# Tuning a nanobody against an avian galactoside-binding lectin

The surface this nanobody covers is a patch of beta strands, rich in histidine, asparagine and arginine, bordered by loops that carry a tryptophan and several acidic residues. It belongs to a beta-galactoside-binding lectin from birds. Nothing here is measured in a lab: both the structures and the outcomes are computed.

The target: MSCQGPVCTNLGLKPGQRLTVKGIIAPNAKSFVMNLGKDSTHLGLHFNPRFDAHGDVNLIVCNSKKMEEWGTEQRETVFPFQKGAPIEITFSINPSDLTVHLPGHQFSFPNRLGLSVFDYFDTHGDFTLRSVSWE

The starting nanobody: QVQLQESGGGLVQAGGSLRLSCAASRSTSYFYSINWYRQPPGMQRELVATISSGGTTNYADSVKGRFTISRDRARNTVYLQMNSLKPEDTGVYYCNADKDYYSDSDSNGYWGQGTQVTVSS

Predicted starting complex, target first:
């Protein structure tokens, strides 16, 4: 397992484990991204909170990517994020889905790729990563 | 690699309609989103409509109710149906495709050559 900046590889996350990400949302944030999967071309979860991006306002967009092709979007309307604020996000790996834990809210995203191990995490956009931990 | 080719622009009187096409050299699911931008004379390029890989559409307020973005997956083509055209809709219309979610780097997207739309009063 190793993390270098915003990218972690060889995580070895399996059902029953969770990844916790802490950081700070930029003061002028438009959106940020956290990806969890096998590698950058095989994402079991693309997690994209949008303050104001792609025509969306205060909306979480989730998707999957398999062999460089995007799947069907899942859109979540509960938006517990503040520009400039610290945030803690936890991803729980379950046998058939992932649970995203946010302040006061959680939702599930199906494991569309059927991944038995999640080795890859990255973050992009208007988010400053402070720590990544897993158990 | 990836190519985008627009067609369907032209000269039309106010109140008229045009349909723009953007033919892509790859599946529309390859792209995170496919978008229409326009550049009015002497102004900056502005987003008009977007269609996500999942089929969700969004529109600029100035075109809501008049323009419709759609796609034909079998032809790898995205359309912009423009109805009730106004002189202020005049400009060069560009097809744009984002391969991924990284929206703060427009230079990494794919752009067509543009097609002129002129709406006369």

Residues are numbered sequentially along each chain, not by an antibody scheme. Every mutation is in the binder, and each variant is built on and compared with the current lead, the best design so far.

## 1. T56H + Y102H

Binder T56, in CDR2, hydrogen-bonds to target E73 and R75, while Y102, in CDR3, rests against target H124. Is changing both to histidine a risk to binding?

No, binding is predicted to improve, and this becomes the current lead. H56 keeps the hydrogen bond and packing with target R75 but lets go of E73. The backbone of binder H102 bonds to target H54, and binder D100 gains a salt bridge to target K65. A resettled CDR3 may contribute, though neither mutation can take sole credit.

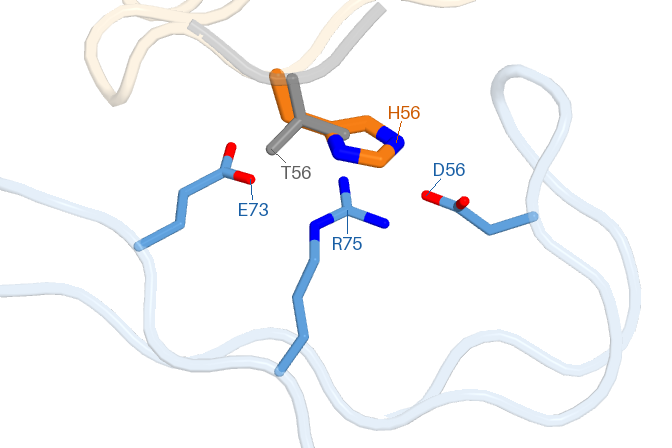
T56H near target D56, E73 and R75, with the old side chain gray, the new one orange and target residues blue. These views use one predicted model apiece and draw its polar contacts as dashes; some don't hold up in repeat predictions, and the text doesn't count them.

## 2. Y30H + H102R

Binder Y30, in CDR1, leans on target E68, and H102 has its backbone bond to target H54. If only gains in binding count, does this variant qualify?

It doesn't; predicted binding goes down. H30 only grazes the target's E68–W70 stretch, and R102 loses the bond to H54. Loosening both contacts probably explains the decline.

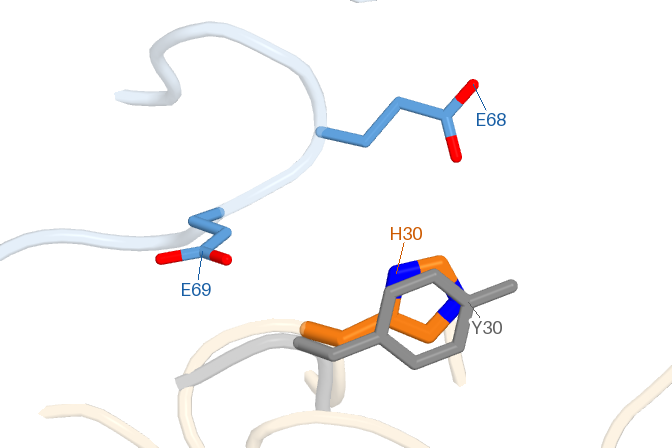
Y30H beside target E68 and E69.

## 3. S29D + K99H

Binder S29 touches target E69 and pairs backbone to backbone with W70. Binder K99, in CDR3, forms a salt bridge with target E68 and a backbone bond to W70. Would this variant bind better or worse than the current lead?

Better, by prediction, so both mutations carry forward. The bonds to target W70 survive, and H99 packs against target E68, hydrogen-bonding to its side chain and backbone. That snug fit may offset the lost salt bridge. D29 puts a negative charge beside target E69, so its contacts suggest no obvious benefit.

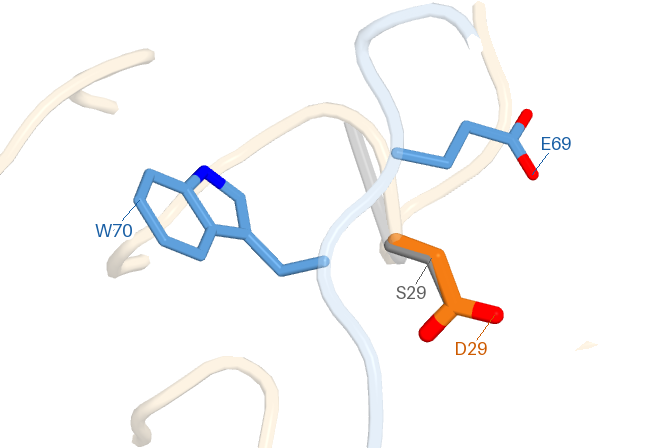
S29D next to target E69 and W70.

## 4. H99M + Y101Q

Binder H99 holds target E68 and W70, while Y101 spreads across target S31, V33, N48, R50 and H54. Would you keep this variant or drop it?

Drop it; predicted binding suffers badly. M99 finds no lasting partner, and binder D100 loses its salt bridge. Q101 reaches target V33, H54 and H124 but covers less than the ring did. CDR3 seems to lose its hold in several places at once.

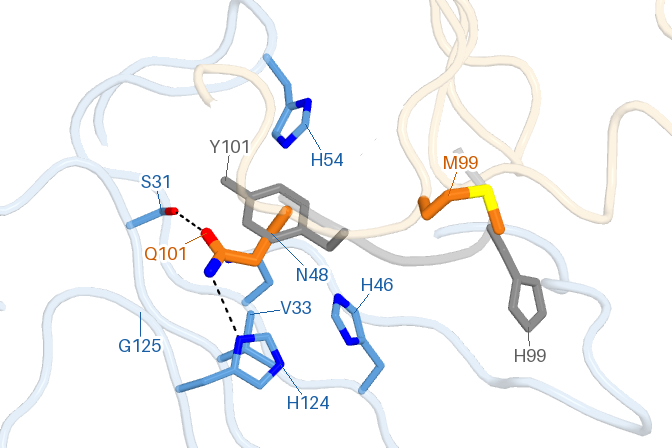
Y101Q and H99M, with target residues including V33, H46, N48, H54 and H124.

## 5. Y32L + N58Q

Binder Y32, in CDR1, packs against target H46 and W70 and hydrogen-bonds to H46 and R50. Binder N58, in CDR2, bonds to the backbone of target H54. Is this a stronger binder, a weaker one, or no change?

Much weaker, in the prediction, and the nanobody docks differently. L32 lands by target S31, V33, H124 and G125, while Q58 bonds to the backbone of target F127. Leucine has neither an aromatic ring nor a hydroxyl, so the original pose may have lost an anchor.

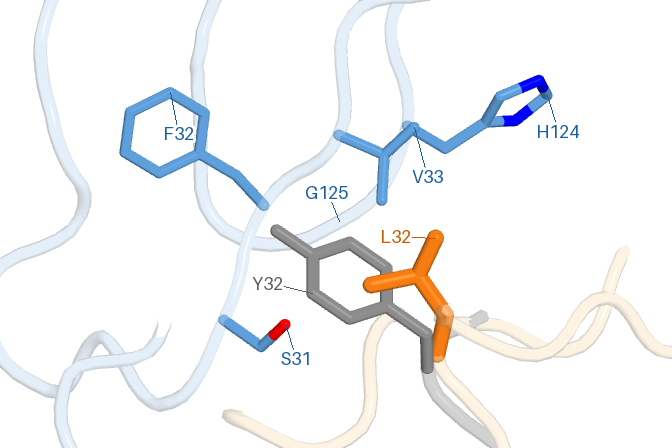
Y32L near target S31, V33, H124 and G125, with the old binder laid onto the new pose.

## 6. F31A + S53V

Binder F31, in CDR1, only brushes target W70. Binder S53, in CDR2, sits against that tryptophan and hydrogen-bonds to target N63. Should these swaps worry us?

Yes, binding is predicted to worsen sharply, and no reliable docking emerges. Valine cannot replace serine's hydrogen bond, and removing the phenylalanine might also unsettle CDR1.

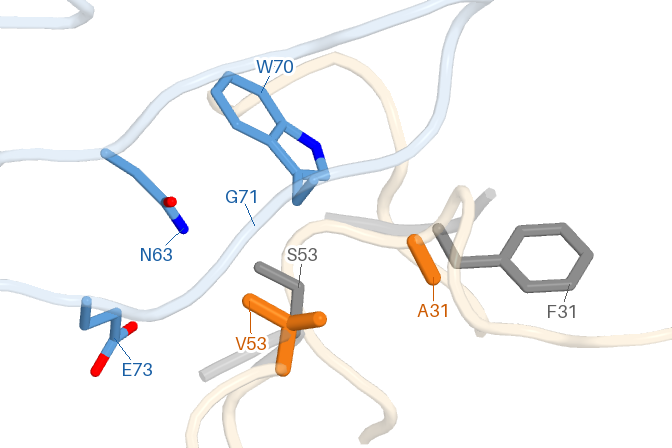
S53V and F31A, with target N63, W70, G71 and E73.

## 7. H56I + H99E

Binder H56 packs against and bonds to target R75, and H99 does the same with target E68. On a budget that covers only improvements, does this pair make the cut?

No; predicted binding falls steeply. I56 still touches R75 but offers no hydrogen bond, and E99 keeps only the backbone link to target W70. Glutamate is plausibly a poor neighbor for the acidic E68.

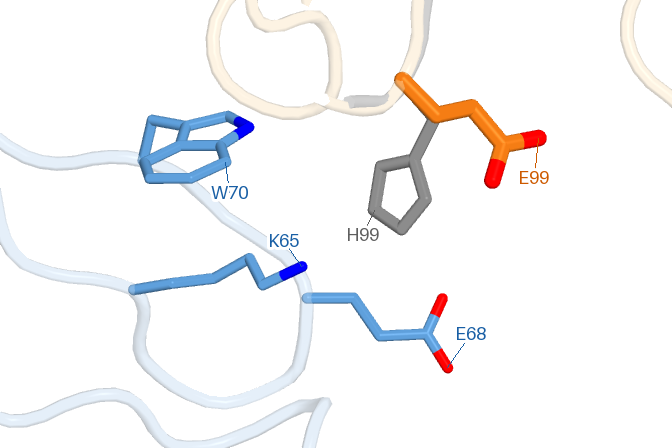
H99E near target K65, E68 and W70.

## 8. S53K + D100N

Binder S53 lies against target N63 and W70, and D100 pairs with target K65. Does the variant come out above or below the current lead?

Far below in predicted binding, with no trustworthy placement on the target. Lysine may be too long for serine's niche, while neutral asparagine cannot form a salt bridge.

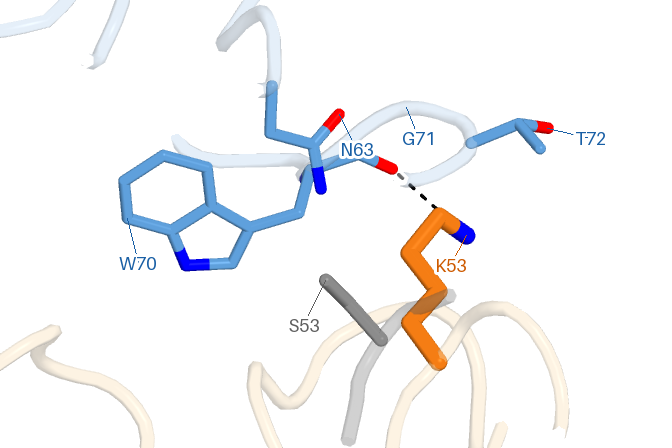
S53K among target N63, W70, G71 and T72.

## 9. H56Y + Y101I

Binder H56 bonds to target R75, and Y101 covers the strands around target V33, N48 and R50. Is this one to keep or to discard?

Discard it; binding is predicted to suffer. Y56 lies against target E73 and R75 without a hydrogen bond, and I101 touches only target V33 and H54. Both positions are left with packing alone, which may suit this polar surface poorly.

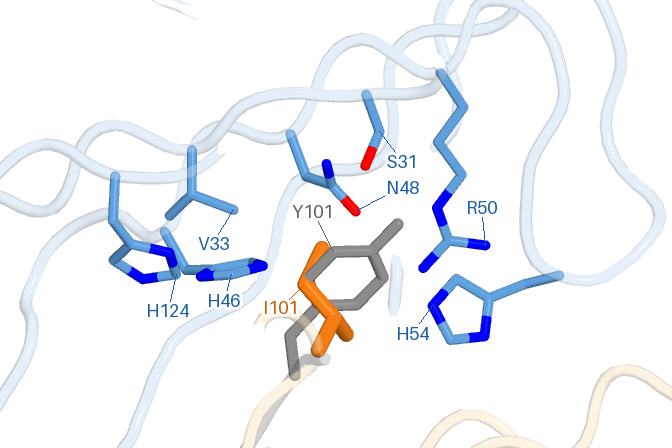
Y101I with target residues including V33, N48, R50 and H54.

## 10. Y30N + S53K

Binder Y30 rests on target E68, and S53 contacts target N63 and W70. Which bin does this go in: stronger, weaker or unchanged?

Far weaker, as modelled, and the complex has no dependable pose. S53K has now fared this way with different partners, which casts suspicion on the lysine without clearing Y30N.

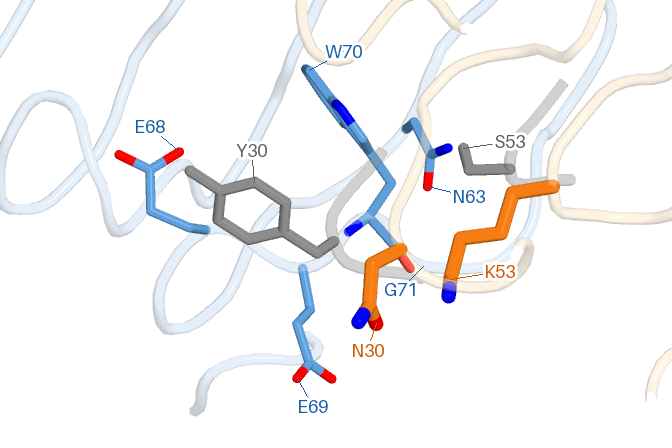
S53K and Y30N, with target N63, E68, E69, W70 and G71.

## 11. D29S + G54S

Binder D29 sits by the like-charged target E69 and bonds to the backbone of W70. Binder G54, in CDR2, skims target G71 and E73. Is there reason to fear for binding here?

Yes, it is predicted to weaken. Yet S29 gains a hydrogen bond to target E69, and S54 packs against target T72 and E73, so the contacts don't explain the loss. Glycine may allow a loop shape that serine strains.

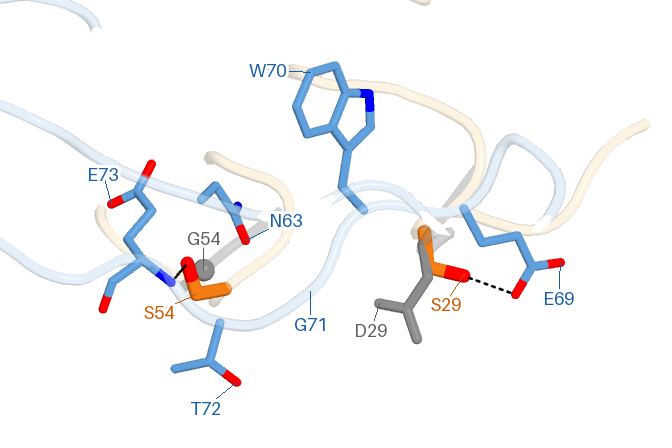
D29S and G54S along target E69, W70, G71, T72 and E73.

## 12. H99K + Y101N

Binder H99 grips target E68, and the Y101 ring spans target S31, V33, N48, R50 and H54. Does this variant earn a place if only improvements do?

It does; predicted binding rises greatly, making it the current lead. N101 hydrogen-bonds to target H46, N48 and H54, suggesting that a short amide fits this polar cluster well. Binder D100 now packs against target W70, H102 meets target H124, and S53 bonds to the backbone of target G71.

The restored K99 keeps the backbone bond to W70 but sits near the positive target K65, without its earlier salt bridge. That makes N101 the likelier source of the gain, though it is never tested alone.

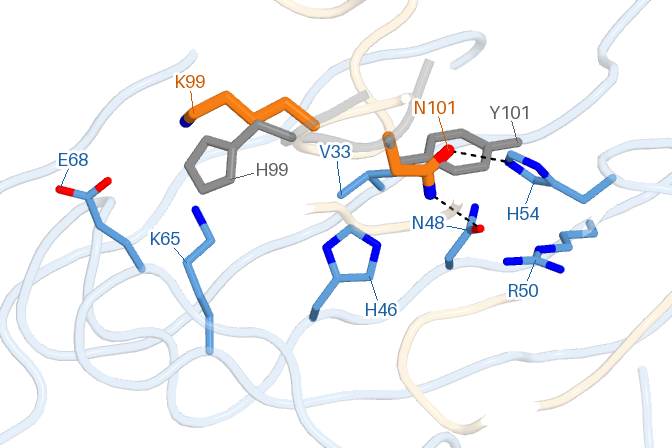
Y101N and H99K, with target residues including H46, N48, H54, K65 and E68.

## 13. F31M + Y32E

Binder F31 is at the fringe of target W70, while Y32 packs against target H46 and W70 and bonds to R50. Better or worse than the current lead?

Much worse, by prediction, with no convincing docked structure. Glutamate could in principle pair with R50, but it lacks the ring that probably matters against H46 and W70.

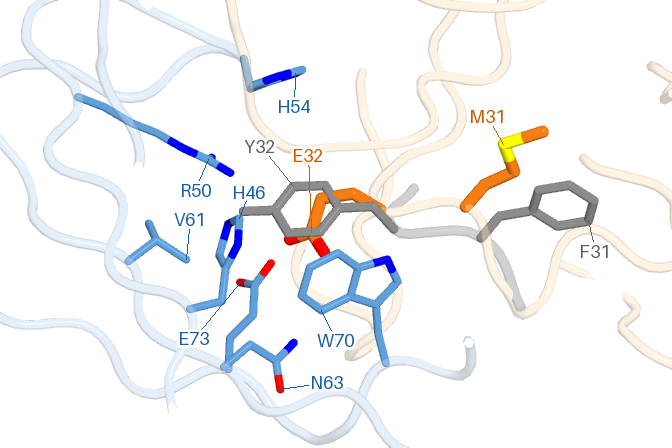
Y32E and F31M, with target residues including H46, R50, H54 and W70.

## 14. H56R + D98S

Binder H56 now simply packs against target R75, and D98, in CDR3, hardly reaches target H54. Hold on to this variant or let it go?

Let it go; predicted binding drops sharply. R56 gains a salt bridge with target D56 but brings positive charge up to target R75. S98 makes no stable contact, and binder N101 loses its bond to target H46. Repulsion, a disturbed CDR3 or both could outweigh the new bridge.

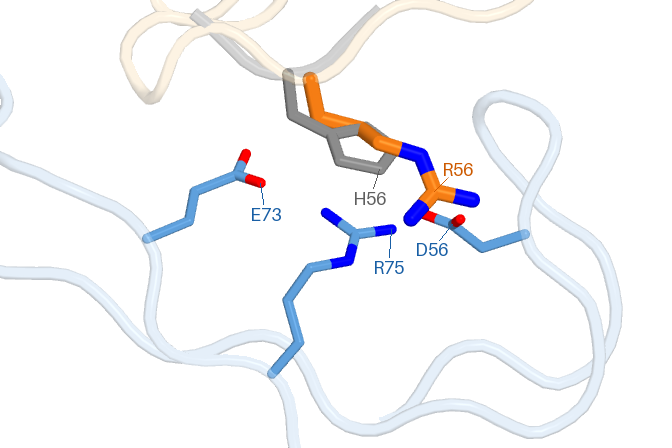
H56R near target D56, E73 and R75.

## 15. S53I + H102D

Binder S53 touches target W70 and bonds to N63 and the G71 backbone, while H102 rests on target H124. Stronger, weaker or the same?

Computed binding is much weaker. I53 packs against target W70 and E73 but forfeits the hydrogen bonds, and D102 nearly leaves H124. Extra nonpolar bulk appears to be no substitute for serine's hydroxyl.

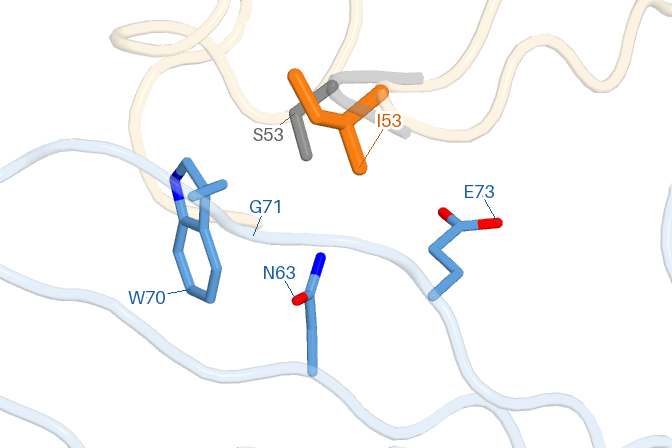
S53I beside target N63, W70, G71 and E73.

## 16. Y32R + N101H

Binder Y32 contacts target H46, R50 and W70, and N101 bonds to target H46, N48 and H54. Might this pair harm binding?

Yes, a large loss is predicted. R32 still reaches target H46 and W70 but places its charge beside R50. H101 abandons the asparagine's hydrogen bonds and just grazes target H124. Either change could account for the damage.

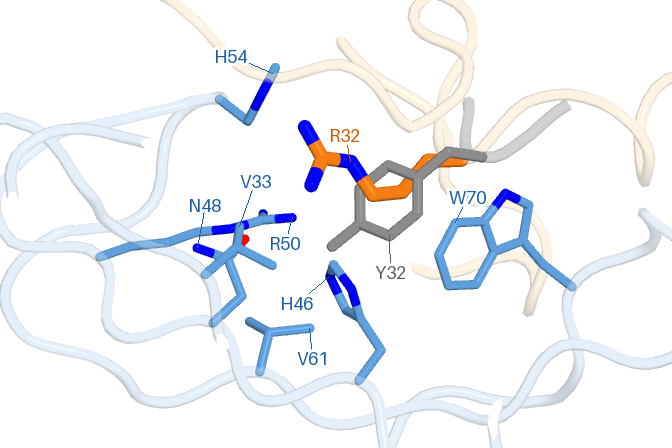
Y32R among target residues including H46, N48, R50 and W70.

## 17. H56V + K99S

Binder H56 leans on target R75, and K99 lies near target K65, its backbone bonded to W70. Does this variant clear the bar of improving binding?

It doesn't; modelled binding is far lower. V56 still touches R75, S99 keeps the backbone bond, and binder R26 even gains a salt bridge to target E68. Binder D100 does slip off W70, but the contacts hardly explain so large a fall.

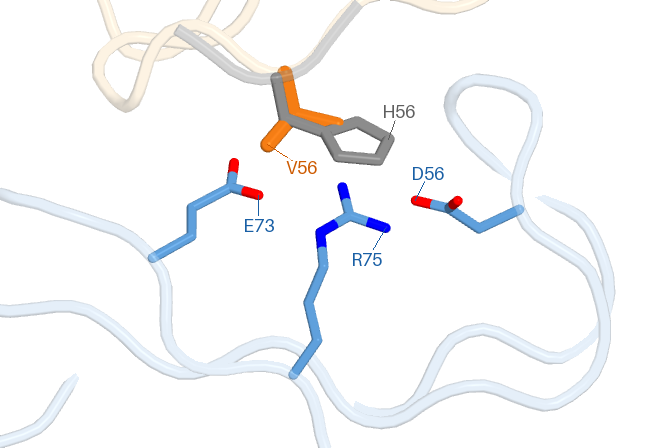
H56V near target D56, E73 and R75.

## 18. Y32R + T50K

Binder Y32 packs against target H46 and W70 and bonds to R50, while T50, in CDR2, makes only glancing contact with target H54. Would this bind more or less tightly than the current lead?

Far less tightly, the prediction says, and no credible pose is found. Both mutations add long, positive side chains near a patch that already holds target R50, so repulsion and crowding are plausible causes.

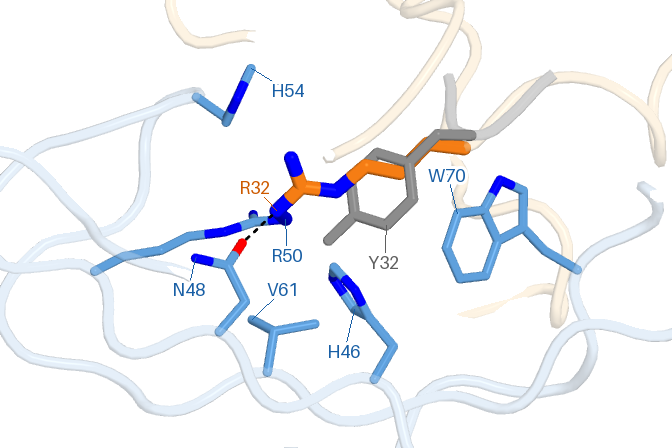
Y32R with target residues including H46, R50, H54 and W70.

## The best design and what this target wants

The best design overall is variant 12: QVQLQESGGGLVQAGGSLRLSCAASRSTDYFYSINWYRQPPGMQRELVATISSGGHTNYADSVKGRFTISRDRARNTVYLQMNSLKPEDTGVYYCNADKDNHSDSDSNGYWGQGTQVTVSS

It carries S29D, T56H, Y101N and Y102H, with position 99 back at lysine. Its interface is modelled with confidence, and its predicted binding is far better than the start's.

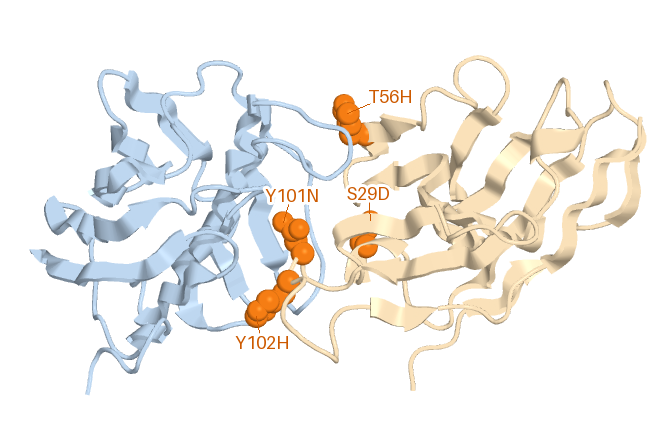
The whole final complex, with the target pale blue, the binder pale orange and side chains that differ from the start as orange spheres.

Because the mutations come in pairs, lessons about single positions are inferences. The predictions favor a binder that surrounds target W70, with backbone bonds from positions 29 and 99 and packing from Y32, S53 and D100. Position 32 appears to need tyrosine's ring and hydroxyl for target H46 and R50. Position 53 appears to need a small hydrogen-bonding side chain for target N63. Every variant replacing either fares far worse.

At 101, the predictions favor asparagine, which bonds to target H46, N48 and H54; variants with glutamine, isoleucine or histidine all lose ground. They also favor histidine at 56 against target R75, histidine at 102 against target H124, and aspartate at 100 to pair with target K65. Binder Y30, S52 and N58 complete the rim at target E68, E73 and H54.

The things to avoid, on these predictions, are bulk at 53, positive charge beside target R50 or R75, and trading hydrogen bonds for nonpolar packing. Charge alone is an imperfect guide, though, since the best design tolerates like-charged neighbors at binder positions 29 and 99.